Client: The target is a YlxR domain-containing protein from Micrococcales, and the site is a mostly helical surface with adjoining loops. My binder is a nanobody, numbered sequentially rather than by an antibody scheme.

Target: MSEAAPAGPVRMCVGCRGRDARSTLLRVVVIAREGSPSLVIDRARCLPGRGAWVHARVECVDLAVRRKAFGRALRATIGLDPAEVREQIVKLAVQEQLDTGAEGVGR

Starting nanobody: QVQLQESGGGLVQAGGSLRLSCAASGSNFIITNSGWYRQAPGKQRELVAVIADSYAKYADSVKGRFTISRDNAKNTVYLQMDSLRPEDTAVYYCNAPGVGSGGERYWGQGTQVTVSS

Structure prediction before any mutation:
Amino acid sequence: MSEAAPAGPVRMCVGCRGRDARSTLLRVVVIAREGSPSLVIDRARCLPGRGAWVHARVECVDLAVRRKAFGRALRATIGLDPAEVREQIVKLAVQEQLDTGAEGVGR
Amino acid sequence: QVQLQESGGGLVQAGGSLRLSCAASGSNFIITNSGWYRQAPGKQRELVAVIADSYAKYADSVKGRFTISRDNAKNTVYLQMDSLRPEDTAVYYCNAPGVGSGGERYWGQGTQVTVSS
């Protein structure tokens, strides 16, 4: 007999469209910064408003950018600059490879 | 289907240089996050360098001697290897993640680098 699907909250990555546990995804929101809307990662999941979810992987953020998925998911009426979010995801992805490479690589 | 192909390996004397290339084939695949690894005979595969966009990090053993870079127009990642030493002898592999929810990484077949003293 197979187990049921995971019981915890599930969200769809706006980049790859894959479903995953909310705990494995980054929440991205729009905030006002210096009078302009800014796209930011909400690490603490405490910021108000509509959120979009994305894997912490470069391919997922690049797909989301190509598809204009952040603007669509966040109901933005003006184009959003994803550069800061992308930069943070790039660093997270590199750190993950370093962590994996330091342990268990070559198995 | 994605295929990664390493090239540029060969035999070189200590102190010499080589430039490795990793090219992706496949109609919709673009290398955006990749790394170089190496495996010497009888040893475990080890990380050499990683890059995403312009952000790069290196293993301590190669810092200052190796440089990883990308050429987006050619969909290619390079490893410039300078001041080569006999202990750099290994098969060099590149990898890159696949597209999709699983995030599985693909590996090339490898290119042999042999550094003679």
């Amino acid at each position: 007999m197979s187990e049921a699907a995971p019981a915890g909250p599930v969200r769809m990555c706006v980049g790859c469209r894959g479903r995953d546990a909310r705990s494995t995804l980054l929440r991205v929101v729009v905030i006002a910064r210096e009078g302009s809307p800014s796209l930011v990662i909400d690490r603490a999941r405490c910021l108000p408003g509509r959120g979009a979810w994305v894997h912490a992987r470069v391919e997922c953020v690049d797909l989301a950018v190509r598809r204009k998925a952040f603007g669509r998911a966040l109901r933005a009426t003006i184009g959003l600059d994803p550069a800061e979010v992308r930069e943070q995801i790039v660093k997270l992805a590199v750190q993950e490879q370093l962590d994996t490479g330091a342990e268990g690589v070559g198995r | 289907q994605v295929q990664l192909q390493e090239s540029g390996g060969g035999l070189v004397q200590a102190g010499g240089s080589l430039r490795l290339s990793c090219a992706a084939s496949g109609s919709n695949f673009i290398i955006t996050n990749s790394g170089w690894y190496r495996q010497a005979p009888g040893k475990q595969r080890e990380l050499v360098a990683v890059i995403a966009d312009s952000y790069a990090k290196y293993a301590d053993s190669v810092k200052g001697r190796f440089t990883i870079s990308r050429d987006n127009a050619k969909n290619t990642v390079y490893l410039q290897m300078d001041s080569l030493r006999p202990e750099d002898t290994a098969v060099y592999y590149c990898n890159a993640p696949g597209v999709g929810s699983g995030g599985e990484r693909y590996w090339g077949q490898g290119t042999q680098v042999t550094v003679s003293s």

How do they meet?

Consultant: The binder's CDR2 lies against the target helix carrying Val90, Val94 and Leu98, and its Asp53 forms a salt bridge with target Arg86. CDR1 and CDR3 reach the target's Arg57 to Glu59 stretch. Every structure and effect on binding here is computed, not measured.

Client: The first round is R105L, in CDR3, where the arginine only grazes target Gln97. Is that variant worth pursuing for binding?

Consultant: No, it is predicted to bind worse, so the starting design remains the current lead. The variant has no reliable placement on the target. Leucine may be a poor neighbour for a polar glutamine, but so faint a contact explains little.

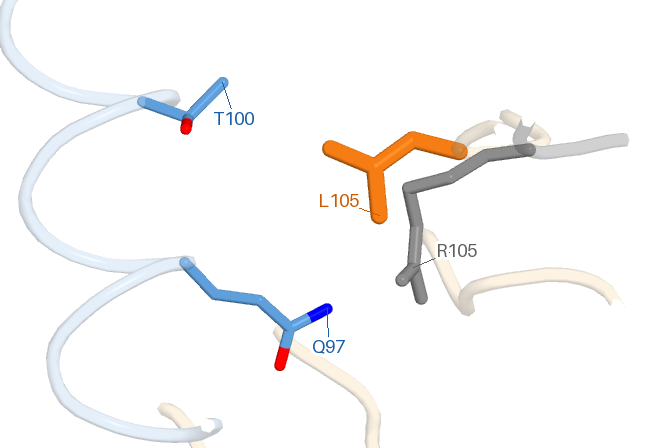
R105L beside target Gln97 and Thr100, with the old side chain gray, the new one orange and target residues blue. Here and below, any dashes link polar atoms that lie close in one sampled model; the text goes by what most predictions agree on, which may be fewer bonds.

Client: In CDR1, Asn33 rests against target Val58. What would you expect N33L to do to binding strength, if anything?

Consultant: Probably strengthen it, and this becomes the current lead. Leu33 sits against target Ala93 and Val94, although binder Val50 loses touch with target Leu98. A branched, nonpolar side chain likely suits that hydrophobic patch better than an amide does.

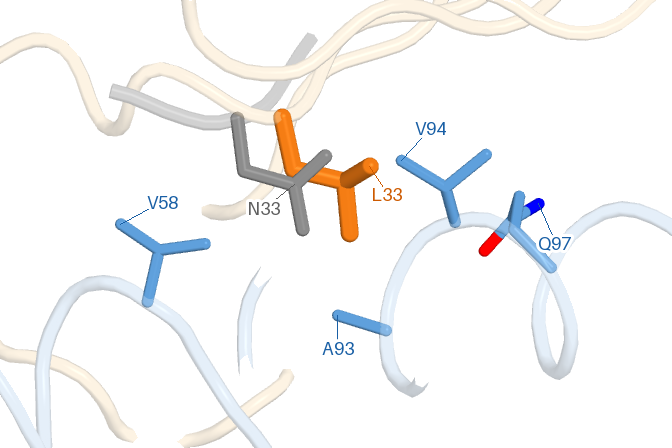
N33L with target Val58, Ala93, Val94 and Gln97.

Client: D53Q replaces the CDR2 aspartate paired with target Arg86. Is it likely to make the binder stickier?

Consultant: No, it is predicted to be far less sticky, and the change is dropped. No dependable bound arrangement emerges. Glutamine is polar but uncharged, which suggests that the salt bridge is an important anchor.

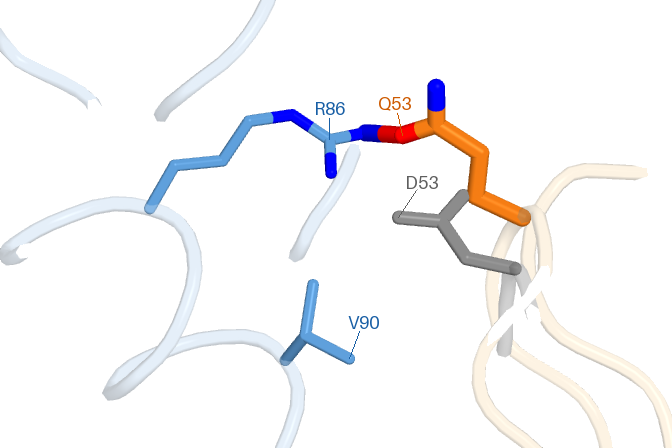
D53Q near target Arg86 and Val90.

Client: I51R/D53S/K57M is all in CDR2. Ile51 brushes target Val94, Lys57 lies against that same valine, and Asp53 pairs with target Arg86. Tell me if this compromises binding.

Consultant: Yes, predicted binding is badly compromised, so the current lead stands. The nanobody again cannot be placed with confidence. Losing the aspartate's charge could be enough, given the previous round, but the effects of these changes cannot be separated.

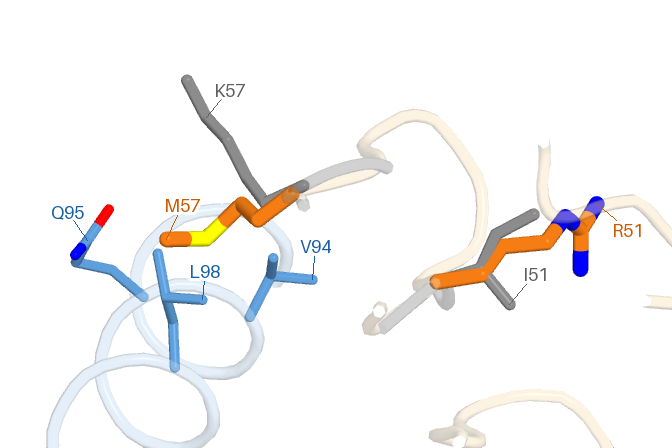
K57M and I51R laid onto the earlier design's pose, with target Val94, Gln95 and Leu98.

Client: Gly103 in CDR3 just reaches target Arg57. Is G103E worth pursuing?

Consultant: Not for binding, which is predicted to stay about the same, so glycine is kept. Glu103 makes a salt bridge with target Arg57, while binder Leu33 loses contact with target Ala93. The two may offset each other, or the new charge pair may barely repay the cost of shedding water.

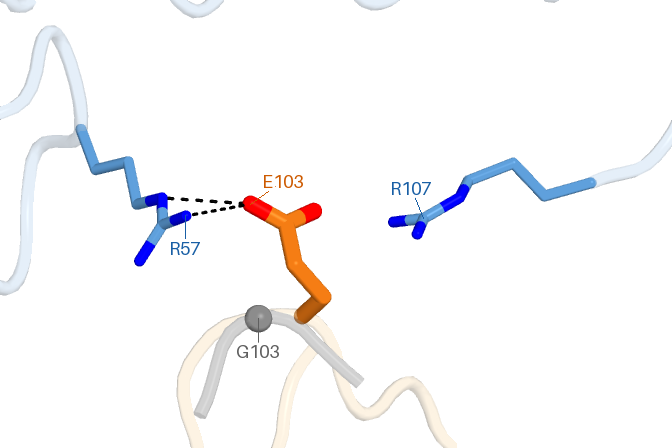
G103E with target Arg57 and Arg107.

Client: In the current lead, Pro97 of CDR3 has no consistent contact with the target. What would you expect from P97R?

Consultant: Much stronger predicted binding, making this the current lead. Binder Arg97 forms a salt bridge with target Glu59, despite lying near the positive charge of target Arg57. That glutamate also gains a hydrogen bond from binder Thr32 and contact with binder Val99. The benefit probably comes from this whole cluster, and removing proline may free the loop to form it.

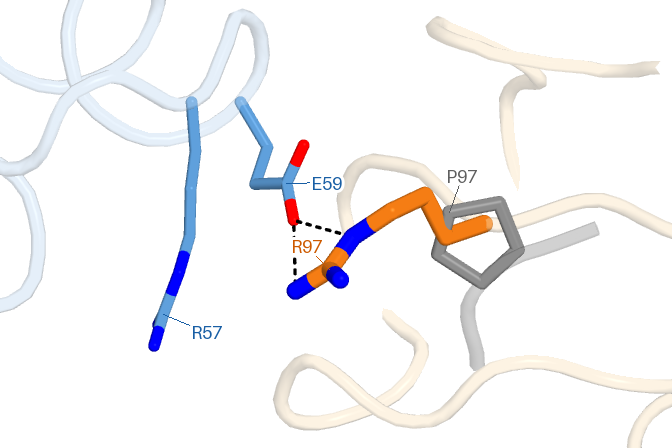
P97R with target Arg57 and Glu59.

Client: Next is Y58W/N95K/E104K. Tyr58 in CDR2 skims target Leu98. In CDR3, Asn95 skims target Gln97 and Glu104 has no regular partner. Is the binder likely to be stickier?

Consultant: No, it is expected to be about as sticky, and the set is not kept. Trp58 and Lys104 make no lasting contact, and Lys95 still only skims target Gln97. The binder shifts, bringing its Leu33, Gln44 and Val50 against target Gln97, Gly104 and Leu98, respectively. However, its Val99 leaves target Glu59 and its Arg105 loses a hydrogen bond to target Gln97. Gains and losses plausibly cancel.

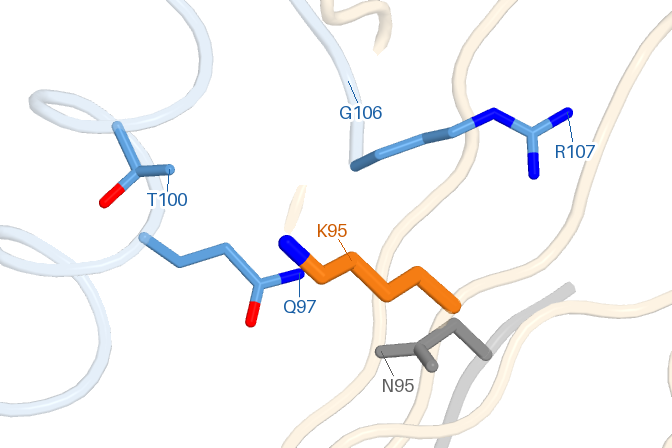
N95K with target Gln97, Thr100, Gly106 and Arg107.

Client: Leu33 in CDR1 sits against target Ala93 and Val94. Tell me if L33I compromises binding.

Consultant: No, modelled binding is intact and about the same, so leucine stays. Isoleucine covers the same target residues, and binder Arg97 adds close contact with target Glu59. The patch seems to accept either shape of this nonpolar side chain.

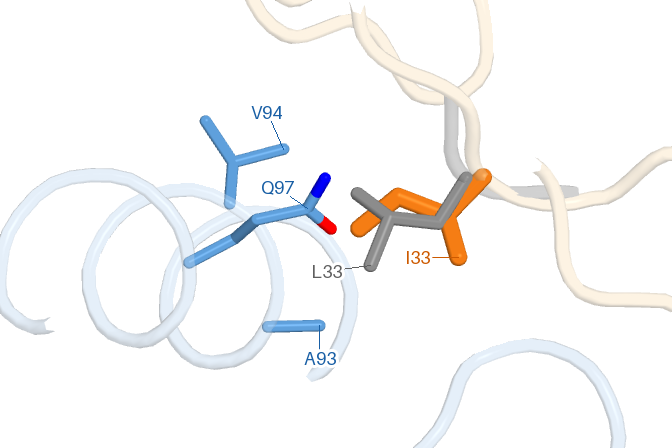
L33I with target Ala93, Val94 and Gln97.

Client: In I51V/G98N/Y106T, Ile51 of CDR2 lightly touches target Val94, Gly98 of CDR3 lightly touches target Glu59, and Tyr106 of CDR3 has no stable contact. Is this variant worth pursuing?

Consultant: No, it is predicted to bind far worse and is set aside. Val51 keeps its light touch, while Asn98 and Thr106 have no steady partners. The contacts do not explain so large a drop. CDR3 may need glycine's backbone freedom or tyrosine's bulk to hold its shape.

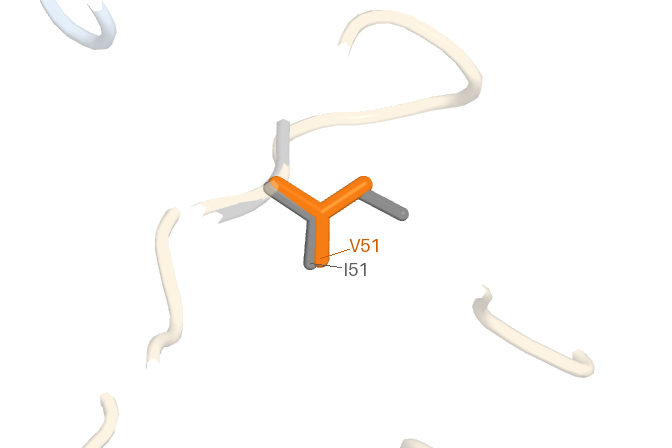
I51V, with no target residue close enough to be drawn.

Client: Y55F/G98V/Y106M changes those same CDR3 residues, plus Tyr55 in CDR2, which lies across target Val90, Lys91 and Val94. What should that do to binding?

Consultant: It is expected to weaken it greatly, so the current lead stays. Phe55 keeps target Lys91 and Val94 but loses Val90. Binder Val98 and Met106 make no consistent contact, and binder Arg105 loses its hydrogen bond to target Gln97. Both rounds that replace Gly98 and Tyr106 fare badly, hinting at a role in loop shape, though neither isolates a cause.

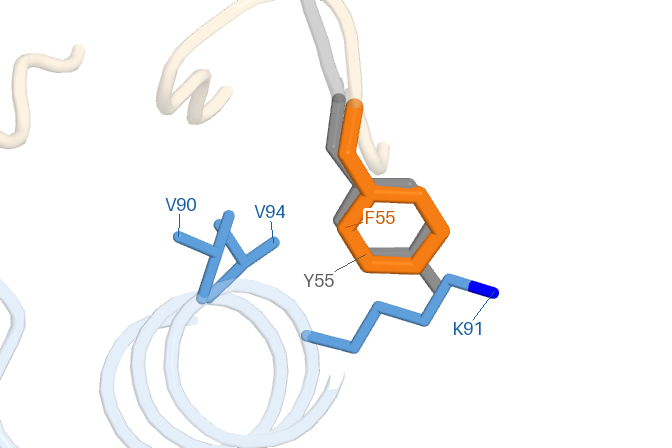
Y55F with target Val90, Lys91 and Val94.

Client: Now I51L/A52M/R105F. In CDR2, Ile51 grazes target Val94, and Ala52 grazes target Val58, Val90 and Val94. In CDR3, Arg105 hydrogen-bonds to target Gln97. Is this likely to be stickier?

Consultant: No, far less sticky by prediction, and it is not carried forward. Leu51 loses steady contact, Met52 presses on target Val58, Val90 and Ala93, and Phe105 rests on target Gln97 without the hydrogen bond. Binder Leu33 trades target Val94 for Gln97, binder Val99 leaves target Glu59, and binder Arg97 is no longer near target Arg57. Methionine's bulk may disturb the fit, or the lost hydrogen bond may matter.

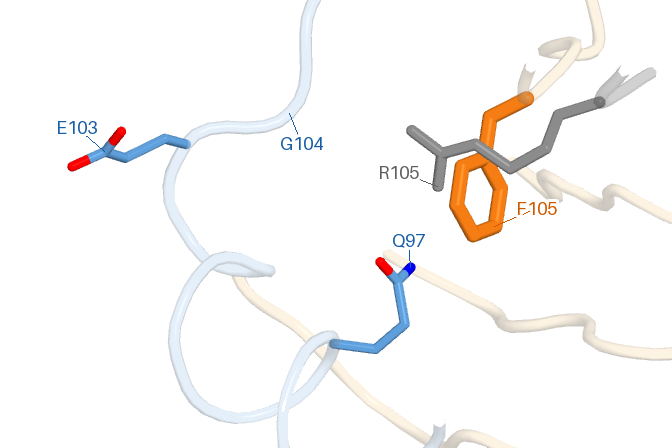
R105F with target Gln97, Glu103 and Gly104.

Client: Val50 in CDR2 nestles against target Val94 and Gln97. Does V50Y compromise binding?

Consultant: Yes, severely in the prediction, so valine stays. Tyr50 keeps target Gln97 but loses Val94, and Tyr37 in the binder's framework loses its hydrogen bond to that glutamine. The ring is probably too large for a space that valine fits.

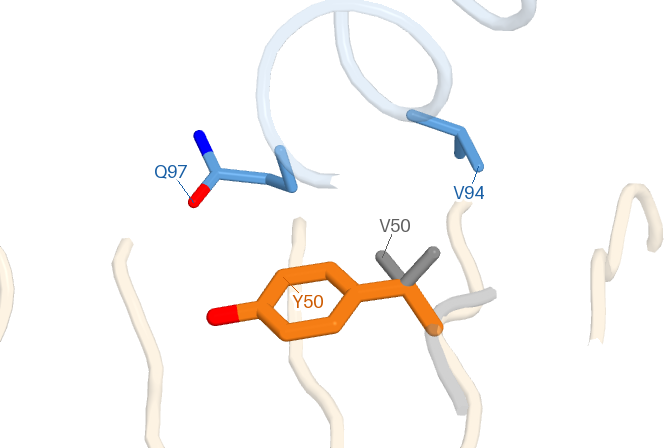
V50Y with target Val94 and Gln97.

Client: V50L/D53N/Y106M changes that same valine, the aspartate paired with target Arg86, and the CDR3 tyrosine that lacks a steady partner. Is it worth pursuing?

Consultant: No, computed binding is far worse, and the current lead holds. There is no trustworthy pose to read contacts from. Asparagine resembles aspartate without its charge, so the missing salt bridge is again a likely cause, although the other changes may contribute.

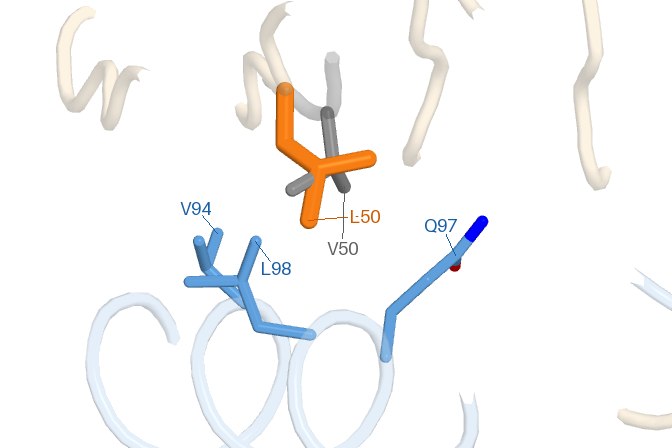
V50L with target Val94, Gln97 and Leu98.

Client: Y55R replaces the CDR2 ring lying over target Val90, Lys91 and Val94. What effect on binding would you expect?

Consultant: A large predicted weakening, so tyrosine is retained. Arg55 touches the same residues and adds a salt bridge to target Glu87, while binder Arg97 settles against target Glu59. Those contacts alone do not account for the loss. A rigid aromatic ring may cover the valines better than a flexible, charged chain.

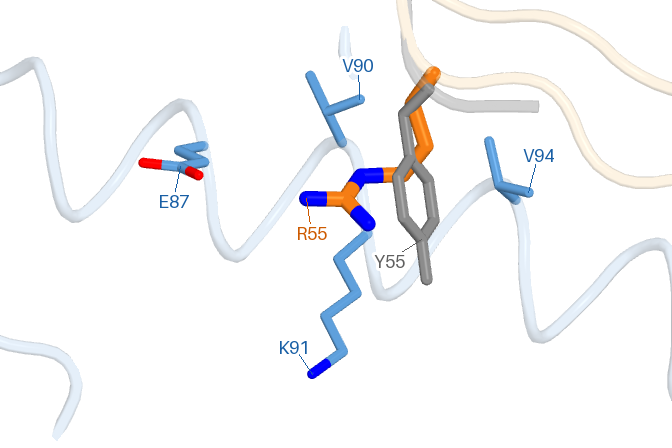
Y55R with target Glu87, Val90, Lys91 and Val94.

Client: L33P replaces the CDR1 leucine on target Ala93 and Val94. Is it likely to make the binder stickier?

Consultant: No, it is modelled as much less sticky and is discarded. Pro33 only brushes target Ala93 and Gln97, the binder shifts, and its Arg97 loses the salt bridge to target Glu59. Proline likely lacks the reach of leucine or isoleucine and may also distort the backbone.

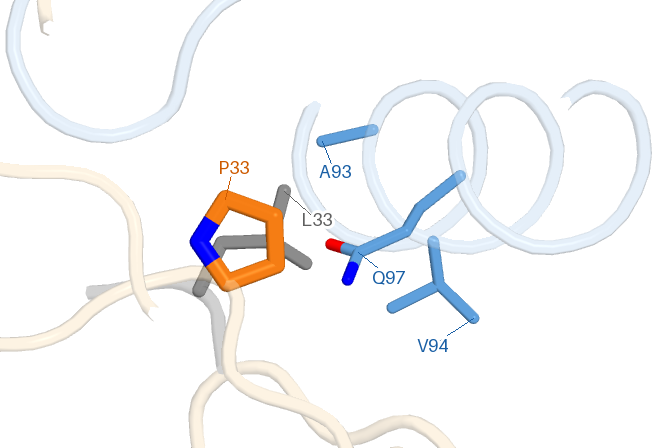
L33P with target Ala93, Val94 and Gln97.

Client: V99I/S101G/E104Q lies within CDR3. Val99 leans on target Glu59, while Ser101 and Glu104 have no persistent contacts. Tell me if it compromises binding.

Consultant: It doesn't; it is predicted to strengthen it, and this becomes the current lead. Ile99 stays on target Glu59, binder Arg97 adds close contact there, and Gly101 and Gln104 of the binder have no steady partners. A snugger fit, a freer loop or less negative charge could each help, but no single change can take the credit.

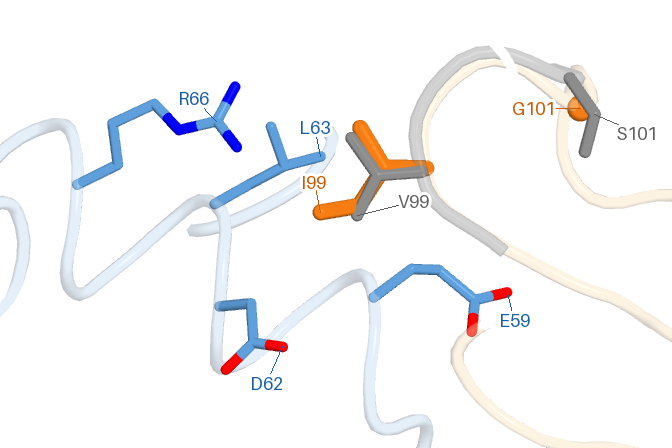
V99I and S101G with target Glu59, Asp62, Leu63 and Arg66.

Client: Which design is best overall?

Consultant: The one carrying N33L/P97R/V99I/S101G/E104Q. It is predicted to bind far better than the start, with moderate confidence in the modelled interface.

Final nanobody: QVQLQESGGGLVQAGGSLRLSCAASGSNFIITLSGWYRQAPGKQRELVAVIADSYAKYADSVKGRFTISRDNAKNTVYLQMDSLRPEDTAVYYCNARGIGGGGQRYWGQGTQVTVSS

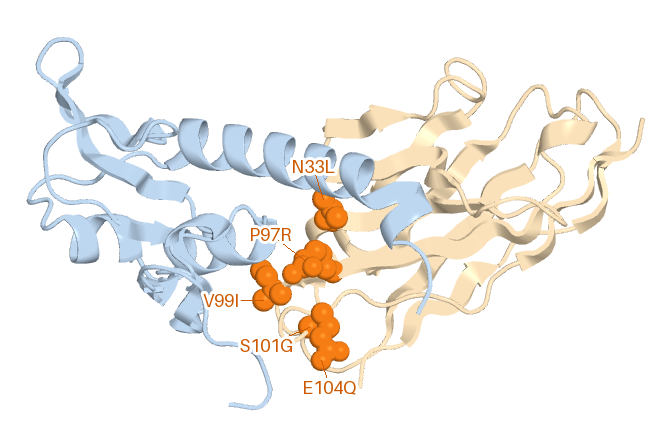
The whole final complex, with the target pale blue, the binder pale orange and side chains that differ from the start as orange spheres.

Client: What does this target want from a binder?

Consultant: The predictions favor nonpolar cover along the target helix from Val90 to Leu98. On the binder, that means leucine or isoleucine at 33, a compact valine at 50 and tyrosine at 55, supported by Leu47 and Lys57. They also favor complementary charges: binder Asp53 for target Arg86, and binder Arg97 for target Glu59, with the binder's Thr32 and Ile99 around that glutamate. Target Gln97 takes hydrogen bonds from binder Tyr37, Asn95 and Arg105.

In the binder, the predictions disfavor a neutral residue at 53, proline at 33, tyrosine at 50, arginine at 55 and leucine at 105. Gly98 and Tyr106 look safer left alone, though that evidence comes only from combined changes. An extra salt bridge does not by itself improve predicted binding, so the favored course is to add charge pairs while preserving the nonpolar fit.